# Designing a nanobody against a bacterial tail assembly chaperone

The target is a tail assembly chaperone from bacteria, or possibly one domain of it.

Target sequence: MGFKLDQSGTYKWPVTVEVPIDNGKHDKHKFDGEFKRVTQSRIREMNELIQSGDLTDVDLAKEVLVGWEGIEDDQGNELKFSQSKLKQLLDVPMVATAIAKSFFDSIVGAKTKN

Starting nanobody (VHH): DVQLVESGGGLVHPGGSLRLSCAASGRTHIILAMGWFRQAPGKDREFVAAIRTDDGSTYYADSVQGRFTISRDNDKNSVYLQMNSLKPEDTAVYYCAALEFNTDSDDEEDYDYWGRGTQVTVSS

The predicted pose of the binder on its target:
């Protein structure tokens, strides 16, 4: 099976949210995000809009995050993905930034791991 | 922070045609789909058609498939609904709507921005 021109669909990628705690440290919270595949032309447009201040991390997350695994509600049950719950998640500090960073890490290519 | 303005409604005879327009303004680069819903008197508002901004995919309610065509002018952030072969049951207020989340486009609860609506009347 060769390379297919139509690259539609989704993929899963880890998202790490770093929450500040005492003594200048961070707690790391991880979940798996499901990202929409985007075209190279849209990626270029995103970068241009980010540079001009016309696209925020929240805007980016709304566009590219289409699912998740590993987020819990206050009773420890799995929080199912929905637009309503995504709106709530994006209001939590650091989350939109973490999603945006993880998304760009996924499309720029991973650093060489040792 | 997105505003939608519909135009093109009116009175038309059965079998006729009408073209609706919707212009978006404000923070239009966050719009991921635009579409049309309609509401006849005494009935629930229903999905008509939508178009996605990322890949141009179009979606139609079964009742309008083959008769209506949704299209988008990328340069003007406008969508159009070409309505052909109009029937009396197409009589309704037509609303333009836009959504900013990457989700299904046929559920009205997912749309964040709404126009005021334009009346379409199909009558002999």
């Amino acid at each position: 099976m060769g390379f297919k021109l139509d690259q539609s669909g989704t993929y899963k990628w880890p998202v790490t949210v770093e929450v500040p705690i005492d003594n200048g440290k961070h707690d790391k919270h991880k979940f798996d995000g499901e990202f929409k595949r985007v075209t190279q032309s849209r990626i270029r447009e995103m970068n241009e809009l980010i540079q001009s201040g016309d696209l925020t991390d929240v805007d980016l997350a709304k566009e590219v995050l289409v699912g998740w695994e590993g987020i819990e509600d206050d009773q420890g049950n799995e929080l199912k993905f929905s637009q309503s719950k995504l709106k709530q998640l994006l209001d939590v500090p650091m989350v939109a930034t973490a999603i945006a960073k993880s998304f760009f890490d996924s499309i720029v290519g991973a650093k060489t791991k040792n | 922070d997105v505003q939608l303005v519909e135009s093109g409604g009116g009175l038309v005879h059965p079998g006729g045609s009408l073209r609706l327009s919707c212009a978006a303004s404000g923070r239009t680069h966050i719009i991921l789909a635009m579409g049309w819903f309609r509401q006849a008197p005494g009935k629930d508002r229903e999905f008509v058609a939508a178009i996605r901004t990322d890949d141009g995919s179009t979606y139609y309610a079964d009742s309008v498939q083959g008769r209506f065509t949704i299209s988008r002018d990328n340069d003007k952030n406008s969508v159009y609904l070409q309505m052909n072969s109009l029937k009396p049951e197409d009589t309704a207020v037509y609303y333009c709507a836009a959504l900013e989340f990457n989700t299904d486009s046929d559920d009205e609860e997912d749309y964040d921005y709404w126009g005021r609506g334009t009346q379409v009347t199909v009558s002999s």

The target site is mostly helical. Its helices present charged residues (including Arg42, Asp59, Lys62, Glu63 and Lys87), polar Gln83, and hydrophobic Leu49 and Leu86. Strands contribute Lys36 and Val66, and loops add Asp54, Leu55 and Phe81. Numbering is sequential along each chain and follows no antibody scheme.

Every complex here is a computed model, and every binding outcome is a prediction drawn from such models, not a measurement. Each step mutates the template, meaning the best design so far.

## Step 1: F101S, D112Y

What happens when the binder's CDR3 receives both F101S and D112Y?

Prediction: The pair brings a predicted loss and is discarded. In the template, Phe101 rests against target Lys62, Gln83, Leu86 and Lys87, while binder Asp112 forms a salt bridge with that same Lys87. The variant cannot be placed reliably on the target. Serine offers far less packing surface and tyrosine lacks the charge, but this step cannot separate their effects.

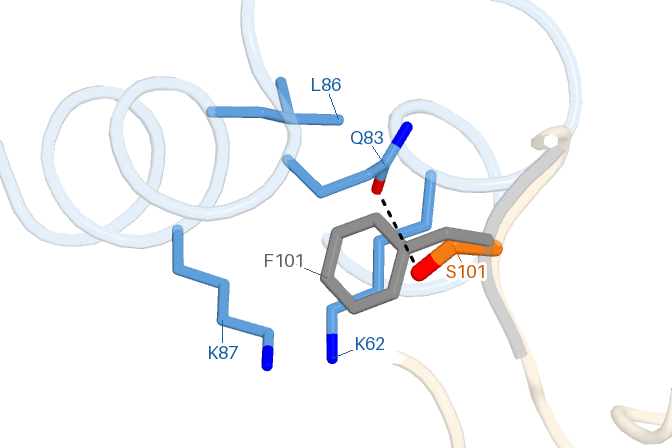
F101S beside target Lys62, Gln83, Leu86 and Lys87, with the old side chain gray, the new one orange and target residues blue. Throughout, dashed lines are the polar contacts of just the one model drawn; the discussion ignores those that don't recur across predictions.

## Step 2: F101L

How does the binder fare with F101L alone?

Prediction: It is expected to be a weaker binder, so Phe101 stays. Leucine is also hydrophobic, yet the model finds no dependable binding mode. A broad, flat ring may be better at covering target Leu86 and the hydrocarbon stems of Lys62 and Lys87.

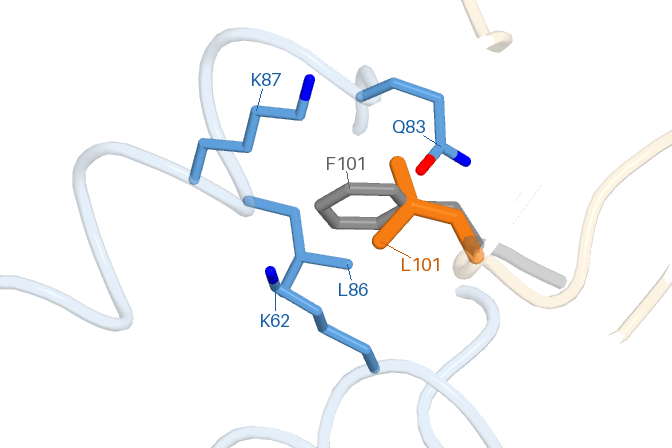
F101L among target Lys62, Gln83, Leu86 and Lys87.

## Step 3: I30Y, D110R

What follows from I30Y in CDR1 together with D110R in CDR3?

Prediction: The variant is inferior by the score, and the template stands. Binder Ile30 lies against target Asp59, while binder Asp110 touches target Gln83 and hydrogen-bonds to it through the backbone. The variant's placement is uncertain. Either larger side chain might crowd its neighbors, and arginine reverses a charge near a lysine-bearing helix.

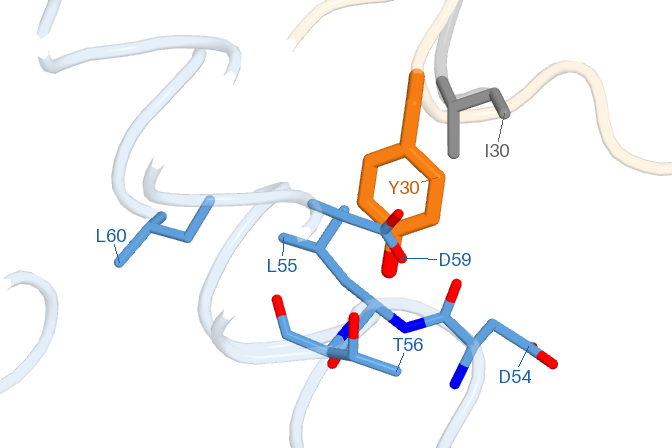
I30Y overlaid on the template's pose, near target Asp54, Leu55, Thr56, Asp59 and Leu60.

## Step 4: N102K, D110Y

How do the CDR3 mutations N102K and D110Y affect the design?

Prediction: They produce a predicted loss, and neither is kept. Binder Asn102 makes a backbone-to-backbone hydrogen bond with target Lys62, bonds to the backbone of Glu63, and sits against Glu63 and Val66. A long, positive lysine may fit this snug spot poorly, or Tyr110 may disturb the contact with target Gln83. Without a trustworthy pose, both explanations remain open.

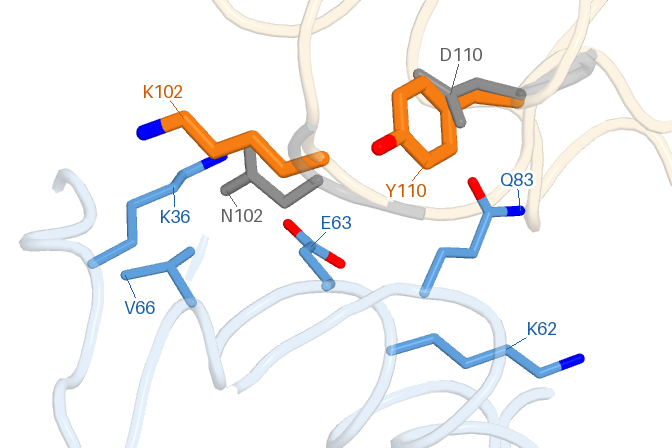
N102K and D110Y on the template's pose, with target Lys36, Lys62, Glu63, Val66 and Gln83.

## Step 5: D112S

What does D112S do by itself in CDR3?

Prediction: It gives a predicted gain and enters the template. The salt bridge from Asp112 to target Lys87 disappears, and serine makes no lasting contact in its place. The contacts do not explain the gain, though they suggest that this bridge is dispensable.

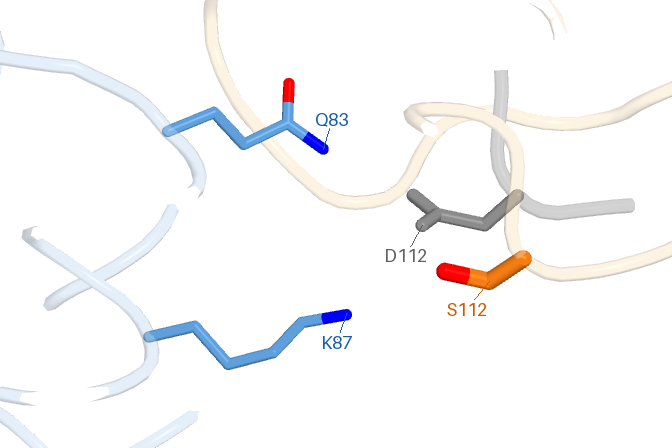
D112S with target Gln83 and Lys87.

## Step 6: E100Q, F101W

What comes of the adjacent CDR3 mutations E100Q and F101W?

Prediction: A weaker binder is expected, so both are dropped. Binder Glu100 forms a salt bridge with target Lys62 but lies near the like-charged Asp59. Neutral Gln100 hydrogen-bonds to both. Trp101 touches the same target residues as Phe101, while binder Asp110 loses its backbone bond to target Gln83. The missing charge could be responsible, or the larger ring could be shifting the loop.

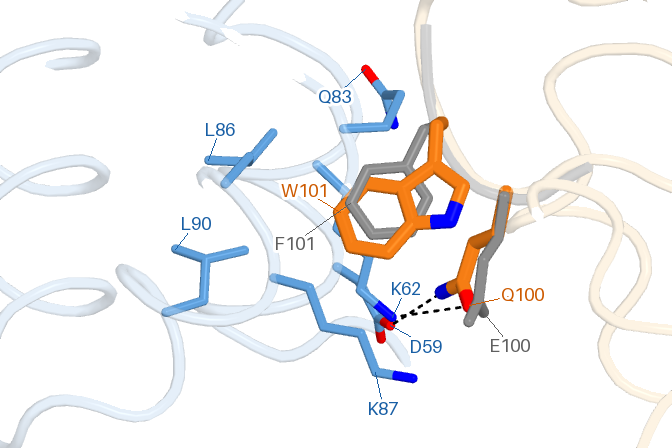
E100Q and F101W with target Asp59, Lys62, Gln83, Leu86, Lys87 and Leu90.

## Step 7: L32P, D54R, D104M, D106T

What if L32P in CDR1 and D54R in CDR2 accompany D104M and D106T in CDR3?

Prediction: The predicted loss is large, and the template is unchanged. Binder Leu32 leans on target Glu63, and binder Asp54 pairs with target Lys36. The two CDR3 aspartates have no regular partner. No reliable complex emerges for the variant. Arginine could repel Lys36 and proline could distort CDR1, but neither effect is isolated.

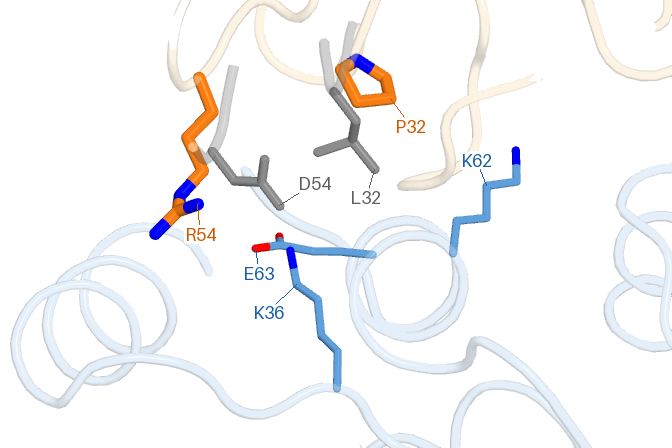
D54R and L32P near target Lys36, Lys62 and Glu63.

## Step 8: L32A, S57N, D104Y, S112D

How does the binder respond to L32A in CDR1, S57N in CDR2, and D104Y and S112D in CDR3?

Prediction: It is far inferior by the score, and the set is rejected. Of the replaced residues, only Leu32 consistently touches the target, at Glu63, and the variant's contacts are unresolved. S112D undoes step 5, which plausibly contributes, but the other mutations may share the cost.

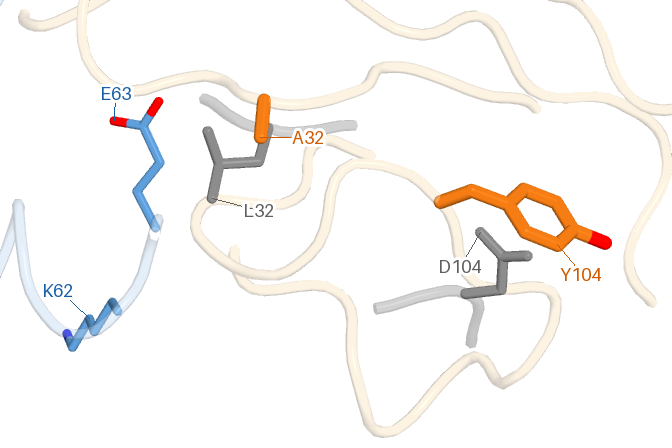
L32A and D104Y with target Lys62 and Glu63.

## Step 9: R27P, L32F, D54N, D110N

What results from R27P and L32F in CDR1, D54N in CDR2, and D110N in CDR3?

Prediction: This is expected to be a much weaker binder and goes no further. Binder Arg27 forms a salt bridge with target Asp59 and bonds to the backbone of target Asp54. Proline cannot supply that charge, nor can binder Asn54 keep the bridge to target Lys36. The other mutations alter residues touching target Glu63 and Gln83. The new pose is doubtful, so lost charge pairing is only a plausible cause.

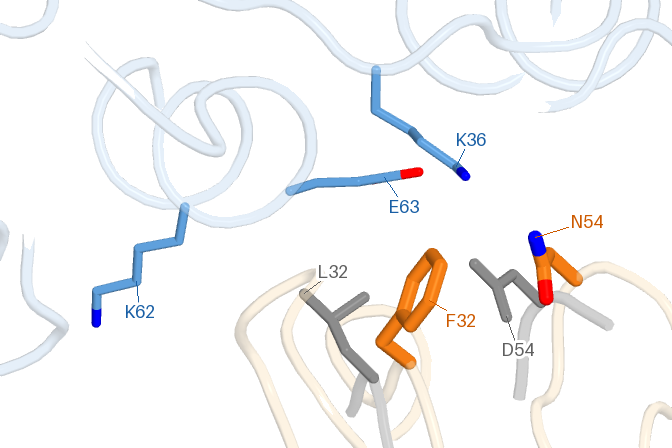
L32F and D54N beside target Lys36, Lys62 and Glu63.

## Step 10: I30N, E100A

Where does I30N in CDR1, combined with E100A in CDR3, leave the design?

Prediction: A large predicted loss leaves the template in place. Polar asparagine replaces the hydrophobic side chain resting on target Asp59, and alanine cannot form the salt bridge with target Lys62. The model settles on no convincing pose, perhaps because neighboring points of attachment change together.

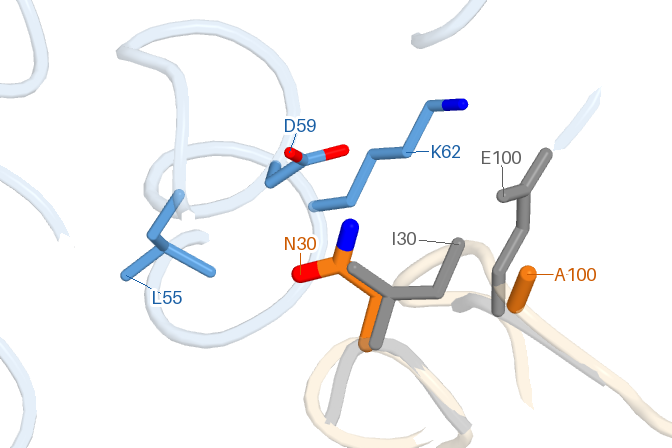
E100A and I30N superimposed on the template's pose, with target Leu55, Asp59 and Lys62.

## Step 11: H29Y, S112E

What is the effect of H29Y in CDR1 with S112E in CDR3?

Prediction: The variant is expected to be a stronger binder and becomes the template. Like histidine, Tyr29 lies against target Leu49 and Asp54 and bonds to the latter's backbone. It also reaches target Leu55, and its own backbone hydrogen-bonds to target Arg42. Glu112 restores a salt bridge with target Lys87. The larger ring may cover the leucines better, and glutamate may reach the lysine more comfortably than aspartate, but their shares of the gain are unknown.

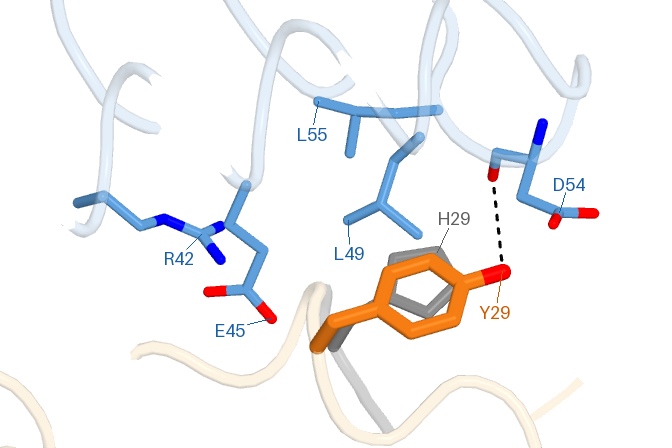
H29Y among target Arg42, Glu45, Leu49, Asp54 and Leu55.

## Step 12: Y111F

What happens when Y111F removes a hydroxyl from CDR3?

Prediction: The result is far inferior by the score and is set aside. Binder Tyr111 has no persistent target contact, and the variant cannot be positioned with confidence. Contacts offer no explanation, although the hydroxyl might help shape this version of the loop.

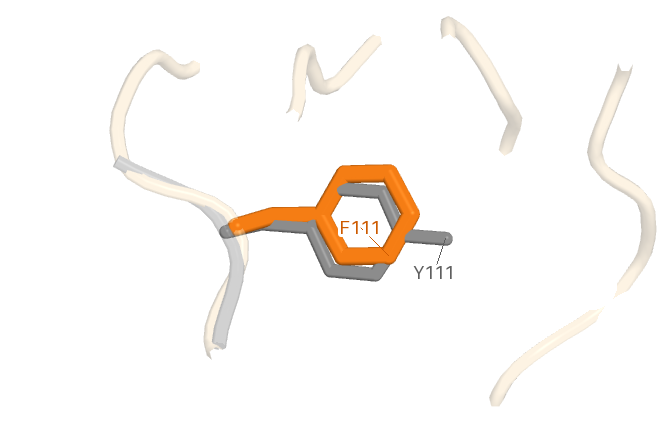
Y111F laid onto the template's pose, with no target residue near enough to draw.

## Step 13: F101M

How does F101M in CDR3 compare with the template?

Prediction: It brings a predicted loss, so phenylalanine remains. Methionine still meets target Lys62, Gln83, Leu86 and Lys87. However, binder Asn102 stops packing against target Glu63, and binder Thr103 and Asp110 lose hydrogen bonds to target Gln83, with Thr103 now merely resting against it. Taken with the leucine result, this suggests that phenylalanine's particular shape seats the surrounding loop.

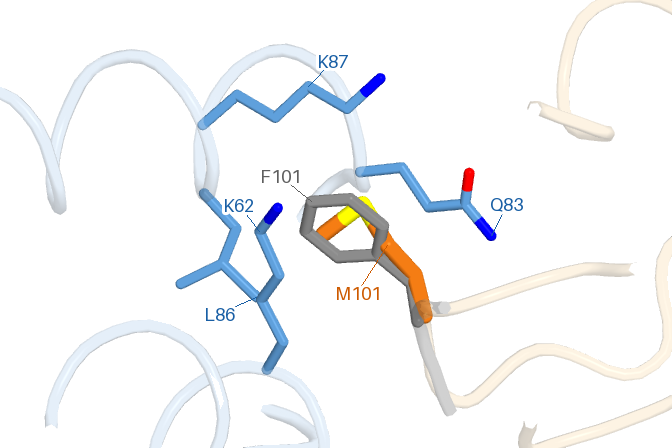
F101M with target Lys62, Gln83, Leu86 and Lys87.

## Step 14: E109I

What does the CDR3 mutation E109I do?

Prediction: A much weaker binder is expected, and Glu109 is retained. The glutamate only grazes target Lys87, and the variant yields no dependable pose. So faint a contact hardly explains the loss. A branched, hydrophobic residue may disrupt the loop or remove a longer-range attraction.

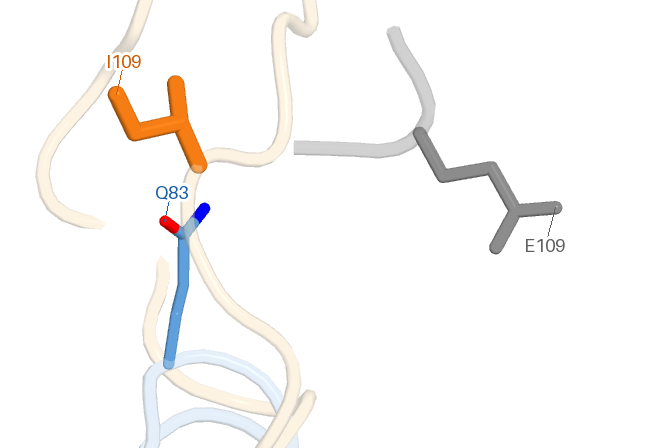
E109I placed on the template's pose, with target Gln83.

## Step 15: E108P, Y111F

What happens when CDR3 receives E108P and Y111F together?

Prediction: The pair is superior by the score, and both join the template. Neither position holds a steady target contact before or after. Since Y111F alone gives a large predicted loss on the same template, adding Pro108 makes the difference. Proline may restrict the loop to a shape that accommodates Phe111, though its effect alone is untested.

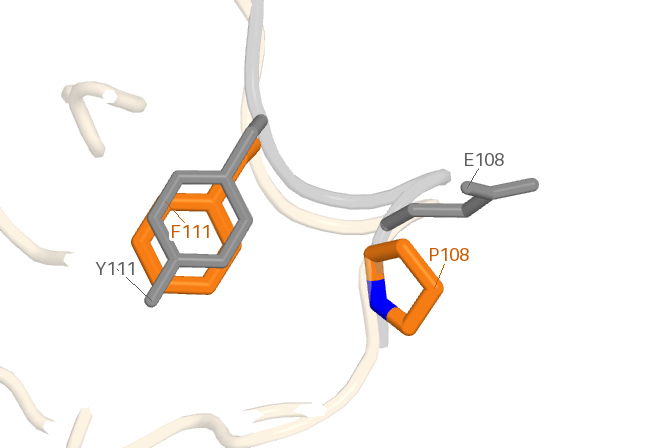
E108P and Y111F, with no target residue close enough to show.

## Step 16: L32A, A33R, S57N, L99S

What follows from L32A and A33R in CDR1, S57N in CDR2, and L99S in CDR3?

Prediction: There is a predicted gain, and all four are carried forward. Ala32 gives up leucine's contact with target Glu63, while the long Arg33 reaches target Gln83 with a new hydrogen bond. Binder position 57 still has no regular partner, and position 99 still only brushes Gln83.

Elsewhere, binder Asp55 gains a salt bridge with target Lys36, and binder Thr103 settles against target Phe81 and Gln83. Binder Tyr29 loses its bond to the backbone of target Asp54, and binder Glu112 its bridge to target Lys87. The loops appear to readjust, and no single mutation can take the credit.

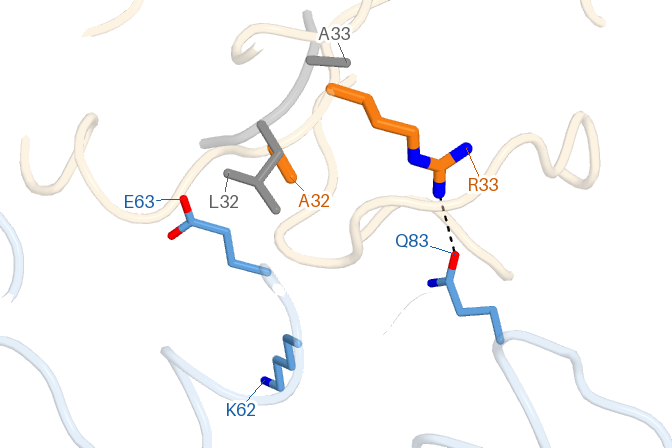
L32A and A33R near target Lys62, Glu63 and Gln83.

## The resulting design

The design from step 16 is the best overall, far superior to the start by the score, and its interface is modeled with confidence. It carries H29Y, L32A, A33R, S57N, L99S, E108P, Y111F and D112E.

Final sequence: DVQLVESGGGLVHPGGSLRLSCAASGRTYIIARMGWFRQAPGKDREFVAAIRTDDGNTYYADSVQGRFTISRDNDKNSVYLQMNSLKPEDTAVYYCAASEFNTDSDDPEDFEYWGRGTQVTVSS

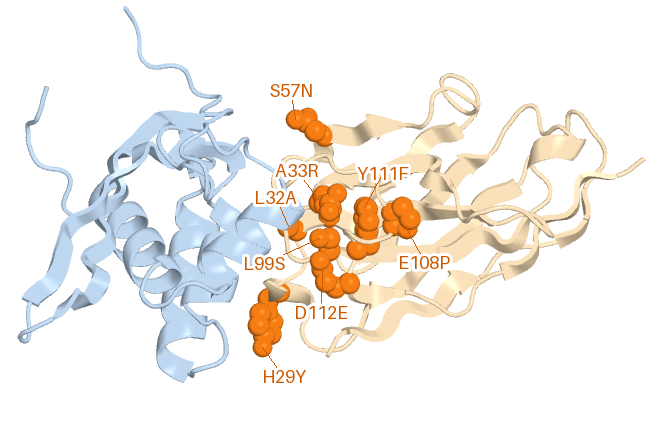
The whole final complex, with the target pale blue, the binder pale orange and side chains that differ from the start as orange spheres.

## What this target wants from a binder

The predictions favor phenylalanine at binder position 101, against target Lys62, Gln83, Leu86 and Lys87. Around it they favor polar residues: Asn102 bonding to the target backbone, and Arg33, Thr103, Glu112 and the backbone of Asp110 bonding to target Gln83. In CDR1, the preferred design has aromatic Tyr29 on target Leu49 and hydrophobic Ile30 on target Asp59.

The favored models also match charges, pairing binder Arg27 with target Asp59, binder Glu100 with target Lys62, and binder Asp54 and Asp55 with target Lys36. Support for these pairs comes only from combined mutations, and a salt bridge to target Lys87 appears optional.

The predictions argue against replacing Phe101, even with another hydrophobic residue, against isoleucine at 109, and against combinations that remove those matched charges or alter Ile30, Asn102 or Asp110. Residues with little target contact also need care: Phe111 is favored alongside Pro108 and is best avoided without it.